# Fitting a nanobody to a DUF1868 domain-containing protein

A proline in a loop of the target, a DUF1868 domain-containing protein, marked this binding site. Hydrophobic side chains from the starting nanobody's CDR1 and CDR3 loops gathered around its ring.

Target sequence: MKNLTKIKFKENGEFNHFPGNTVVANLYTKQDLMEVVDIIQSRYRELPFIDKFTLTPRNSIHMTVIELLCHENRETEFWSSNLPLDTPLQEIHDYFAKQLEIFPLLDEEIHMRITEMGKQNILVEPADEASAKRLEEIRTYVSEKAGVCFPNHDRYQFHISIGYLRIPLTEEEEEEFTKVRAELTEILLEKIPTITVNRIDYTVFEDMRQFVPYHEKFK

Starting nanobody: EVQLVESGGGLVQPGGSLTLSCAASGFTDDNPMLAWYRQAPGKKRELVAGIAYSGLTKYADSVKGRFTISRDNAKNSVYLQMNSLRAEDTAVYYCAAIEVIDDYDRTLKRYWGQGTLVTVSS

A model of the two together, with the target as the first chain:
Amino acid sequence: MKNLTKIKFKENGEFNHFPGNTVVANLYTKQDLMEVVDIIQSRYRELPFIDKFTLTPRNSIHMTVIELLCHENRETEFWSSNLPLDTPLQEIHDYFAKQLEIFPLLDEEIHMRITEMGKQNILVEPADEASAKRLEEIRTYVSEKAGVCFPNHDRYQFHISIGYLRIPLTEEEEEEFTKVRAELTEILLEKIPTITVNRIDYTVFEDMRQFVPYHEKFK
Amino acid sequence: EVQLVESGGGLVQPGGSLTLSCAASGFTDDNPMLAWYRQAPGKKRELVAGIAYSGLTKYADSVKGRFTISRDNAKNSVYLQMNSLRAEDTAVYYCAAIEVIDDYDRTLKRYWGQGTLVTVSS
């Protein structure tokens, strides 16, 4: 059983080289969201078991729209039907850039509603039918052009990671964590019930610290 | 209780056609990806084709253009139309349902049918 979190991070919480590509809405410039992220991460730092987490760097706060490929997970079920499993990573980056001719993919704002504070991420859903339809159109377009259709495609849960749990919690820690997350959910819903997404990009990454638009990374 | 029942296997000549069917039960509320895998003697089981509830499909390179996967969501059934069959398509074909049980680690649980033998022989 592959555990991508153990590949993404060292046991001590340092970032590993974990390169890949994905389609995301980067959100770190949204001041109202980042104020709440700061509150959440400050609360996480007070947990007795905080060293079991690696908190998401501020420049890495994003919402994945649809996952693409990562170098370290070359399984047929999580791969492109258009590319051999052993395709070199730079060739993959360039191939998807060519297949996804229209960037940024978003021509009108979409709106996401916060639903709760999950285990290590803020859970969100489209706030209205228009936003839901637009996200589905983008996901379908990317899936068809990239030849990527993961087993969770039709039931993908949108989220914004604020941390990564590297070490499993004990039952007692889970009980405490559940209470903390309930409190944080109330704060989230009070302070930022919706998030406006203005831009969605095809991005590349070298590790979990930053997701860089392909056309900014490569001229 | 998850059950997957395949049918339609058999002996066919090269260039021939065959349709595999699979009835899935126990998943009506989950909407999993349904798939066909195959395993030739002495080889690893490999994905042949997959189809999401929405109808989006994926195929192994070796079968593209020859095989077509489809599903009937009302019947919870998946089909594999196999055309232009070749000797190398000889394998036990398995219907599968694929559940992602941890999105962050991409952890899969696969439910398997019993398999149906396809033999392509002149």
């Amino acid at each position: 059983m592959k555990n991508l979190t153990k590949i993404k991070f060292k046991e001590n919480g340092e970032f590993n080289h974990f390169p890949g590509n994905t389609v995301v809405a980067n959100l770190y410039t949204k001041q109202d969201l980042m104020e709440v992220v700061d509150i959440i991460q400050s609360r996480y730092r007070e947990l007795p078991f905080i060293d079991k987490f690696t908190l998401t760097p501020r420049n890495s706060i994003h919402m994945t729209v649809i996952e693409l490929l990562c170098h370290e997970n070359r399984e047929t079920e999580f791969w492109s039907s258009n590319l051999p499993l052993d395709t070199p990573l730079q060739e993959i980056h360039d191939y998807f850039a060519k297949q996804l001719e229209i960037f940024p993919l978003l021509d009108e704002e979409i709106h996401m509603r916060i639903t709760e504070m999950g285990k290590q991420n803020i859970l969100v859903e489209p706030a209205d039918e228009a936003s839901a339809k637009r996200l589905e159109e983008i996901r379908t377009y990317v899936s068809e052009k990239a030849g990527v259709c993961f087993p969770n495609h039709d039931r993908y849960q949108f989220h914004i990671s604020i941390g990564y749990l590297r070490i499993p919690l004990t039952e007692e820690e889970e009980e405490e964590f559940t209470k903390v997350r309930a409190e944080l959910t109330e704060i989230l819903l009070e302070k930022i019930p919706t998030i406006t997404v203005n831009r969605i990009d095809y991005t590349v990454f070298e590790d979990m610290r930053q997701f860089v638009p392909y056309h900014e990374k490569f001229k | 209780e998850v059950q997957l029942v395949e049918s339609g296997g058999g002996l066919v000549q090269p260039g021939g056609s065959l349709t595999l069917s699979c009835a899935a039960s126990g998943f009506t509320d989950d909407n999993p990806m349904l798939a066909w895998y195959r395993q030739a003697p002495g080889k690893k089981r490999e994905l042949v084709a997959g189809i999401a509830y929405s109808g989006l499909t994926k195929y192994a390179d070796s079968v593209k253009g020859r095989f077509t996967i489809s599903r009937d969501n009302a019947k919870n059934s998946v089909y594999l139309q196999m055309n232009s069959l070749r000797a190398e398509d000889t394998a036990v074909y398995y219907c599968a349902a694929i559940e992602v049980i941890d999105d962050y680690d991409r952890t899969l649980k696969r439910y398997w049918g019993q398999g149906t033998l396809v033999t392509v022989s002149s």

All structures and effects on binding were computed, not measured. Numbering runs sequentially along each chain rather than following an antibody scheme.

## Round 1: A52I

The nanobody's A52, in CDR2, only grazed target C149 and D154. Changing it to isoleucine was predicted to improve binding, and this became the running best. I52 packed against target C149, H153 and D154, probably filling space that alanine had left empty.

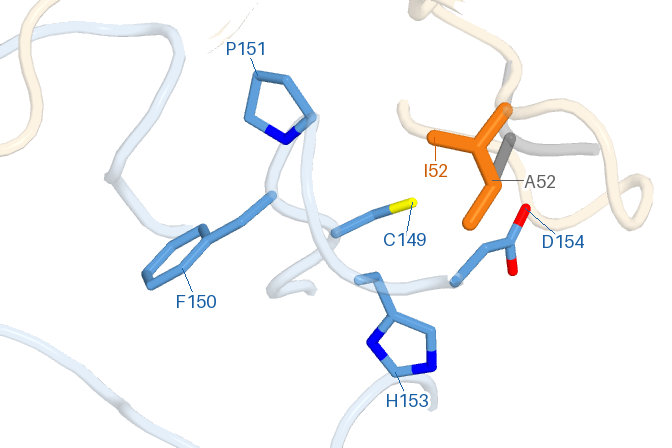
A52I beside target C149, H153 and D154, with the old side chain gray, the new one orange and target residues blue. Here and below, any dashes link polar atoms that lie close in one sampled model; some don't hold up in repeat predictions, and the text doesn't count them.

## Round 2: M33F and V100N

In CDR1, M33 rested on target C149 and P151. In CDR3, V100 touched target F78, P151 and N152, and its backbone hydrogen-bonded to R155. The pair was predicted to impair binding severely and was dropped. No reliable pose emerged, though extra bulk and polarity may both suit the proline's surroundings poorly.

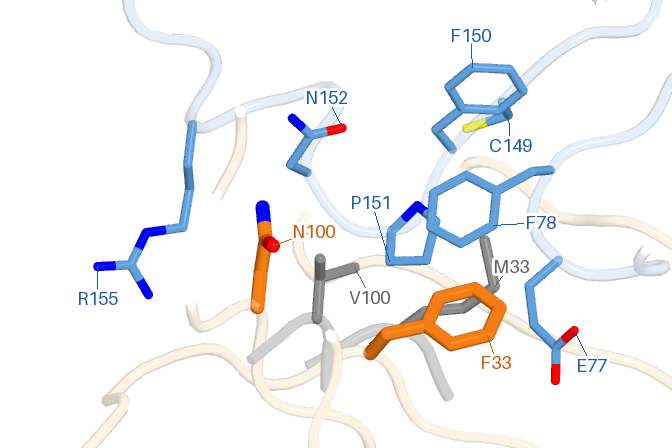
M33F and V100N near target F78, C149 and P151.

## Round 3: I52H and I98V

I52 lay against target C149, H153 and D154, and CDR3's I98 against E77 and P151. These changes were predicted to impair binding, so both isoleucines stayed. H52 hydrogen-bonded to the backbone of target C149 and F150 but no longer reached H153 or D154, while V98 kept only P151. The new bonds apparently did not repay the lost packing.

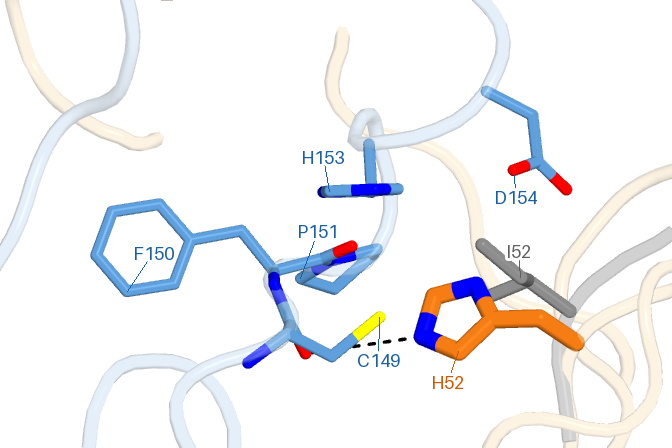
I52H among target C149, F150, P151, H153 and D154.

## Round 4: K58N and D105T

CDR2's K58 hydrogen-bonded to the backbone of target T76 and W79 and touched C149. CDR3's D105 touched target N3 and hydrogen-bonded to L4 and T5. Replacing both impaired predicted binding, and neither change was kept. N58 made only glancing contacts, and T105 retained just N3. Lost hydrogen bonds at either position could have been responsible.

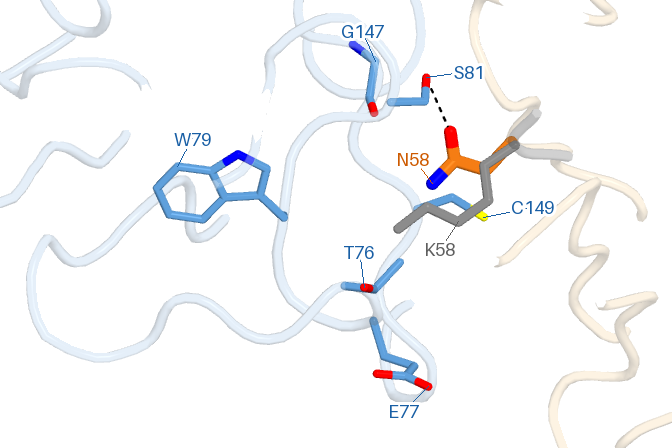
K58N near target T76, W79 and C149.

## Round 5: I98R and Y104L

Within CDR3, I98 contacted target E77 and P151, and Y104 hydrogen-bonded to target N121. Predicted binding was greatly impaired, and the running best stood. The variant could not be placed with confidence; crowding a long, charged arginine against the proline is one possible cause.

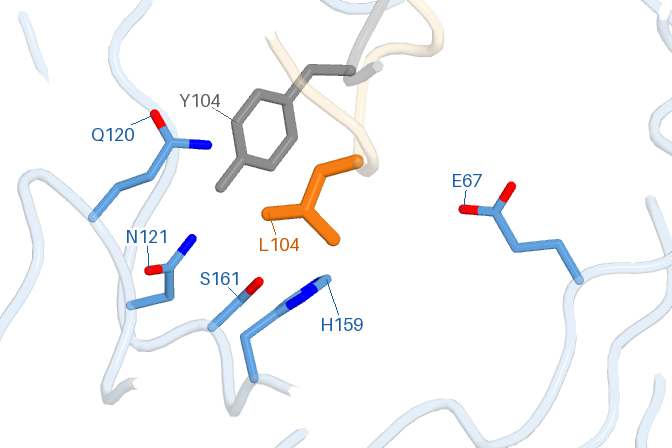
Y104L near target Q120, N121 and H159.

## Round 6: T57S

T57, in CDR2, merely brushed target C149. Serine was predicted to leave binding about the same and was not adopted. It brushed C149 too, suggesting that threonine's methyl group contributed little.

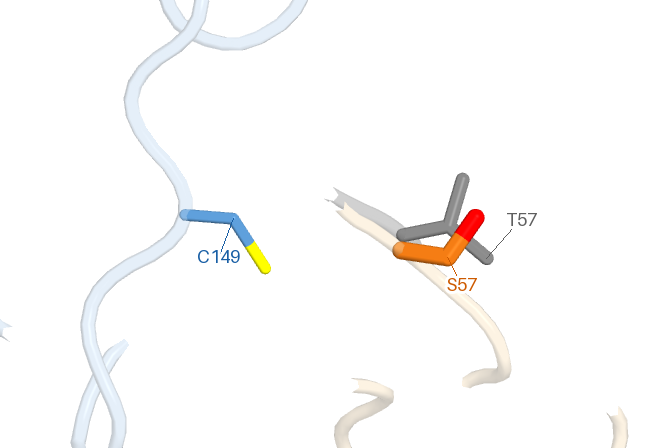
T57S beside target C149.

## Round 7: M33I and D105F

M33 sat on target C149 and P151, while D105 held the target's N3 to T5 stretch. Together, the changes were predicted to impair binding sharply and were discarded. There was no dependable pose to inspect, but phenylalanine cannot reproduce aspartate's hydrogen bonds, and branched isoleucine may fit less readily than flexible methionine.

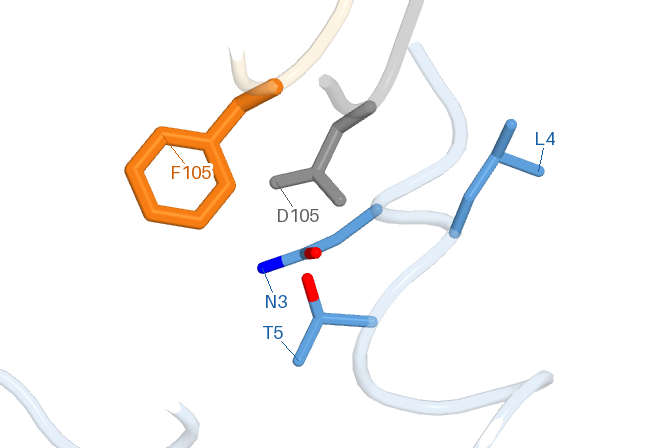
D105F beside target N3, L4 and T5.

## Round 8: I52A and R106P

I52 covered target C149, H153 and D154. CDR3's R106 formed a salt bridge with target E67, hydrogen-bonded to the L68 backbone, and leaned on L4, F78 and F150. A large predicted impairment ruled this pair out. No trustworthy pose resulted. Alanine undid the earlier gain, while proline presumably removed arginine's interactions and may have distorted the loop.

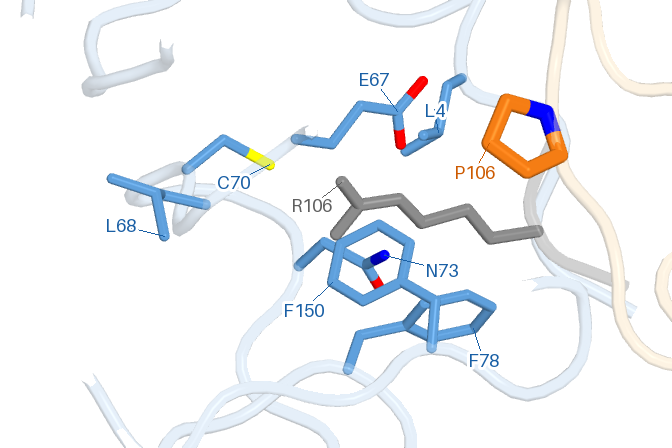
R106P among target L4, E67, L68 and F78.

## Round 9: M33F and V100K

M33 and V100 both flanked target P151, with M33 also on C149 and V100 on F78, N152 and R155. This combination was predicted to impair binding heavily and was set aside. F33 kept only P151. K100 gained a salt bridge to target E67 and still touched N152, but lost F78, P151 and R155. The new charge pair seemingly could not offset the disrupted packing.

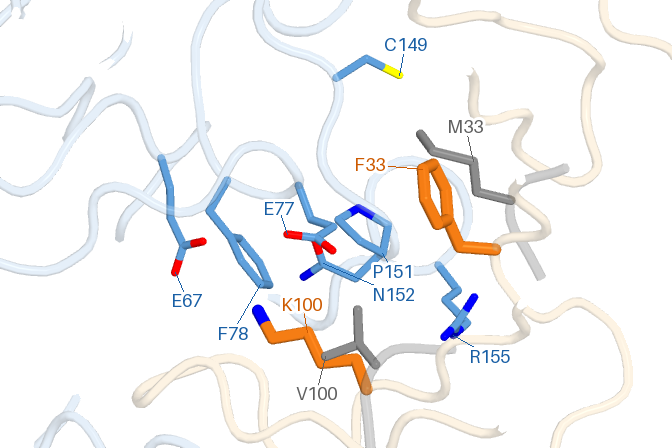
M33F and V100K near target E67, F78, C149 and P151.

## Round 10: I52R and D105M

I52 nestled against target C149, H153 and D154, and D105 hydrogen-bonded to target L4 and T5. Changing both strongly impaired predicted binding, so the running best remained. Without a credible pose, the cause was uncertain: arginine may have been too large, and methionine lacks aspartate's carboxylate.

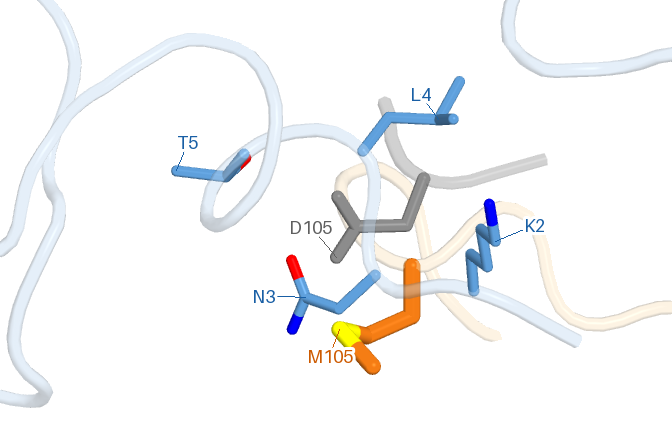
D105M, laid onto the earlier design's pose, near target N3, L4 and T5.

## Round 11: Y53R and Y104E

CDR2's Y53 hydrogen-bonded through its backbone to target D154, and Y104 bonded to target N121. The pair was predicted to improve binding and joined the running best. R53 preserved the backbone bond, while E104 formed a salt bridge with target K8 and packed against Y164. Those new contacts may have helped, but neither change was tested alone.

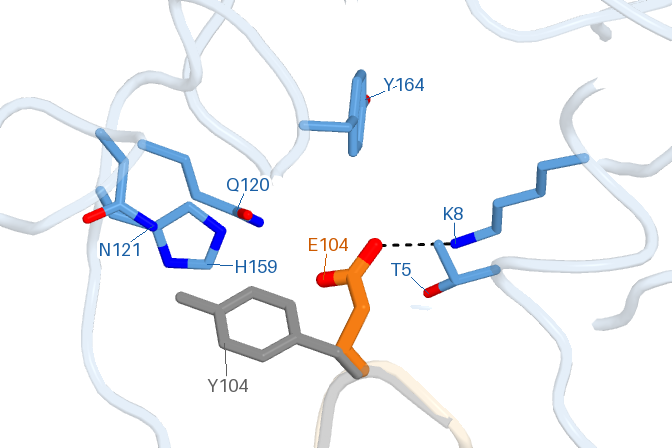
Y104E near target K8, N121 and Y164.

## Round 12: I52S and L56I

I52 contacted target C149, H153 and D154, and its CDR2 neighbor L56 touched H153. Binding was predicted to be impaired, and both changes were rejected. S52 hydrogen-bonded to target D154, and I56 reached C149 and H153. As with histidine, trading hydrophobic packing at position 52 for hydrogen bonding looked unfavorable.

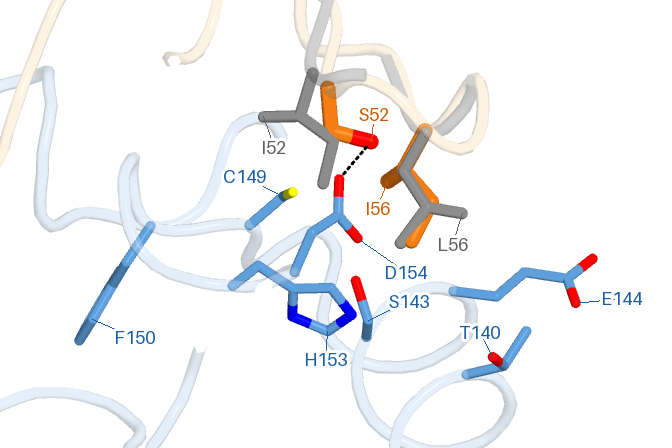
I52S and L56I beside target C149, H153 and D154.

## Round 13: P32Y and R110Y

CDR1's P32 had no consistent target contact, while CDR3's R110 formed salt bridges with target E75 and E77. The tyrosines were predicted to improve binding and were carried forward. Y32 only skimmed target P151, whereas Y110 packed against E77 and hydrogen-bonded to it. Elsewhere, nanobody N31 met target R155, and R106 bonded to target N73. Either tyrosine might have helped the loops settle.

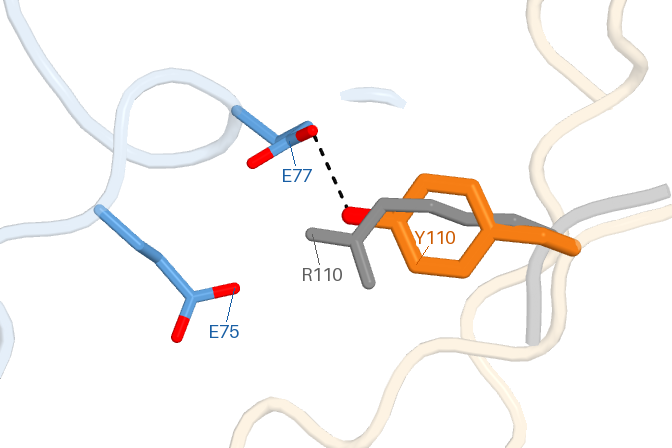
R110Y beside target E75 and E77.

## Round 14: R106Q

R106 now paired with target E67, hydrogen-bonded to L68 and N73, and touched L4 and F78. Glutamine was predicted to impair binding, so arginine stayed. Q106 retained L4, F78 and N73 but lost E67 and L68, suggesting that arginine's charge and reach mattered.

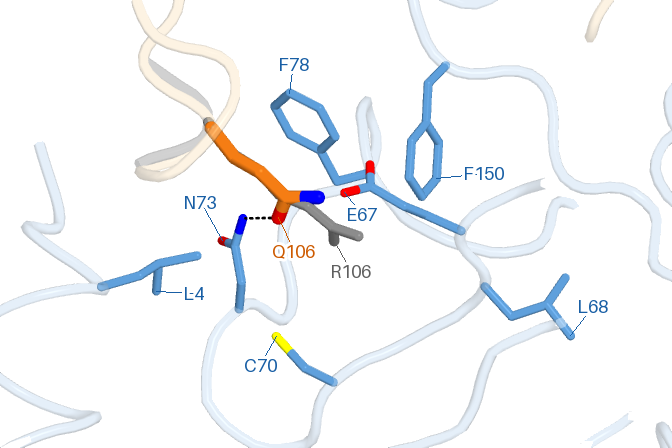
R106Q among target L4, E67, L68, N73 and F78.

## Round 15: E104D and T107I

In CDR3, E104 paired with target K8, and T107 made no lasting contact. Predicted binding was essentially unchanged, and the running best was retained. The shorter D104 lost the salt bridge, while I107 reached target M1. These effects may have canceled, or both may have been minor.

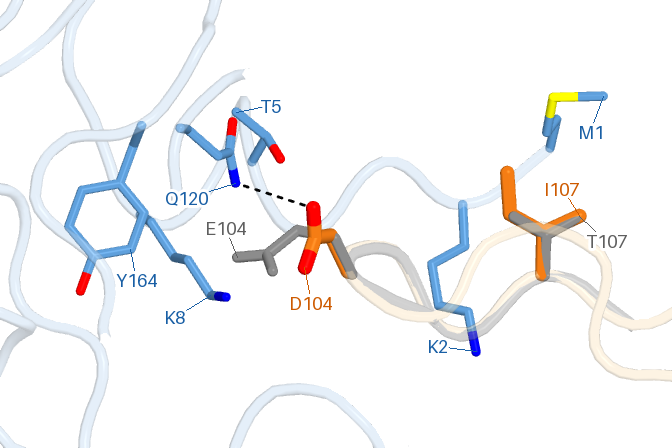
E104D and T107I near target M1, K8 and Q120.

## The overall best design

The best design came from round 13 and carried P32Y, A52I, Y53R, Y104E and R110Y. Together, these changes were predicted to improve binding greatly over the start, with a confidently modeled interface.

Final nanobody: EVQLVESGGGLVQPGGSLTLSCAASGFTDDNYMLAWYRQAPGKKRELVAGIIRSGLTKYADSVKGRFTISRDNAKNSVYLQMNSLRAEDTAVYYCAAIEVIDDEDRTLKYYWGQGTLVTVSS

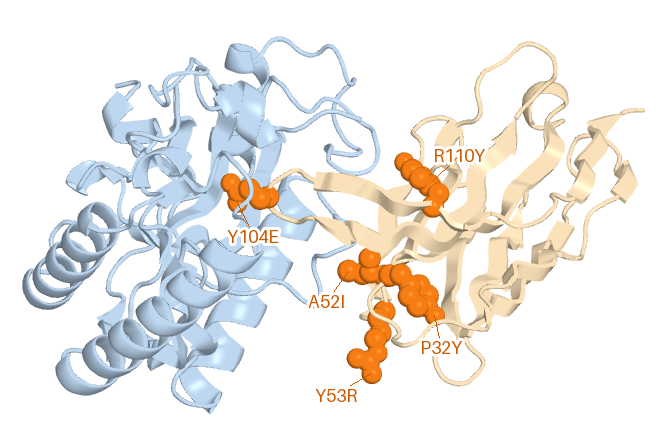
The final complex, with the target pale blue, the nanobody pale orange and changed side chains as orange spheres.

## What this target wants from a binder

The predictions favored medium-sized hydrophobic side chains along the target's C149 to D154 loop. Isoleucine at binder position 52 had the clearest support, while M33, I98 and V100 were only tested in paired changes.

Around that patch, they favored polar groups with suitable reach: binder R106 for target E67 and L68 and, less certainly, K58 and D105 for exposed target backbone. The binder pairs R53 with E104, and Y32 with Y110, were also preferred.

The changes to avoid were those that put polar, charged or aromatic side chains in place of the central hydrophobic ones, or stripped away those backbone hydrogen bonds. A new salt bridge or hydrogen bond did not rescue predicted binding when central packing was lost.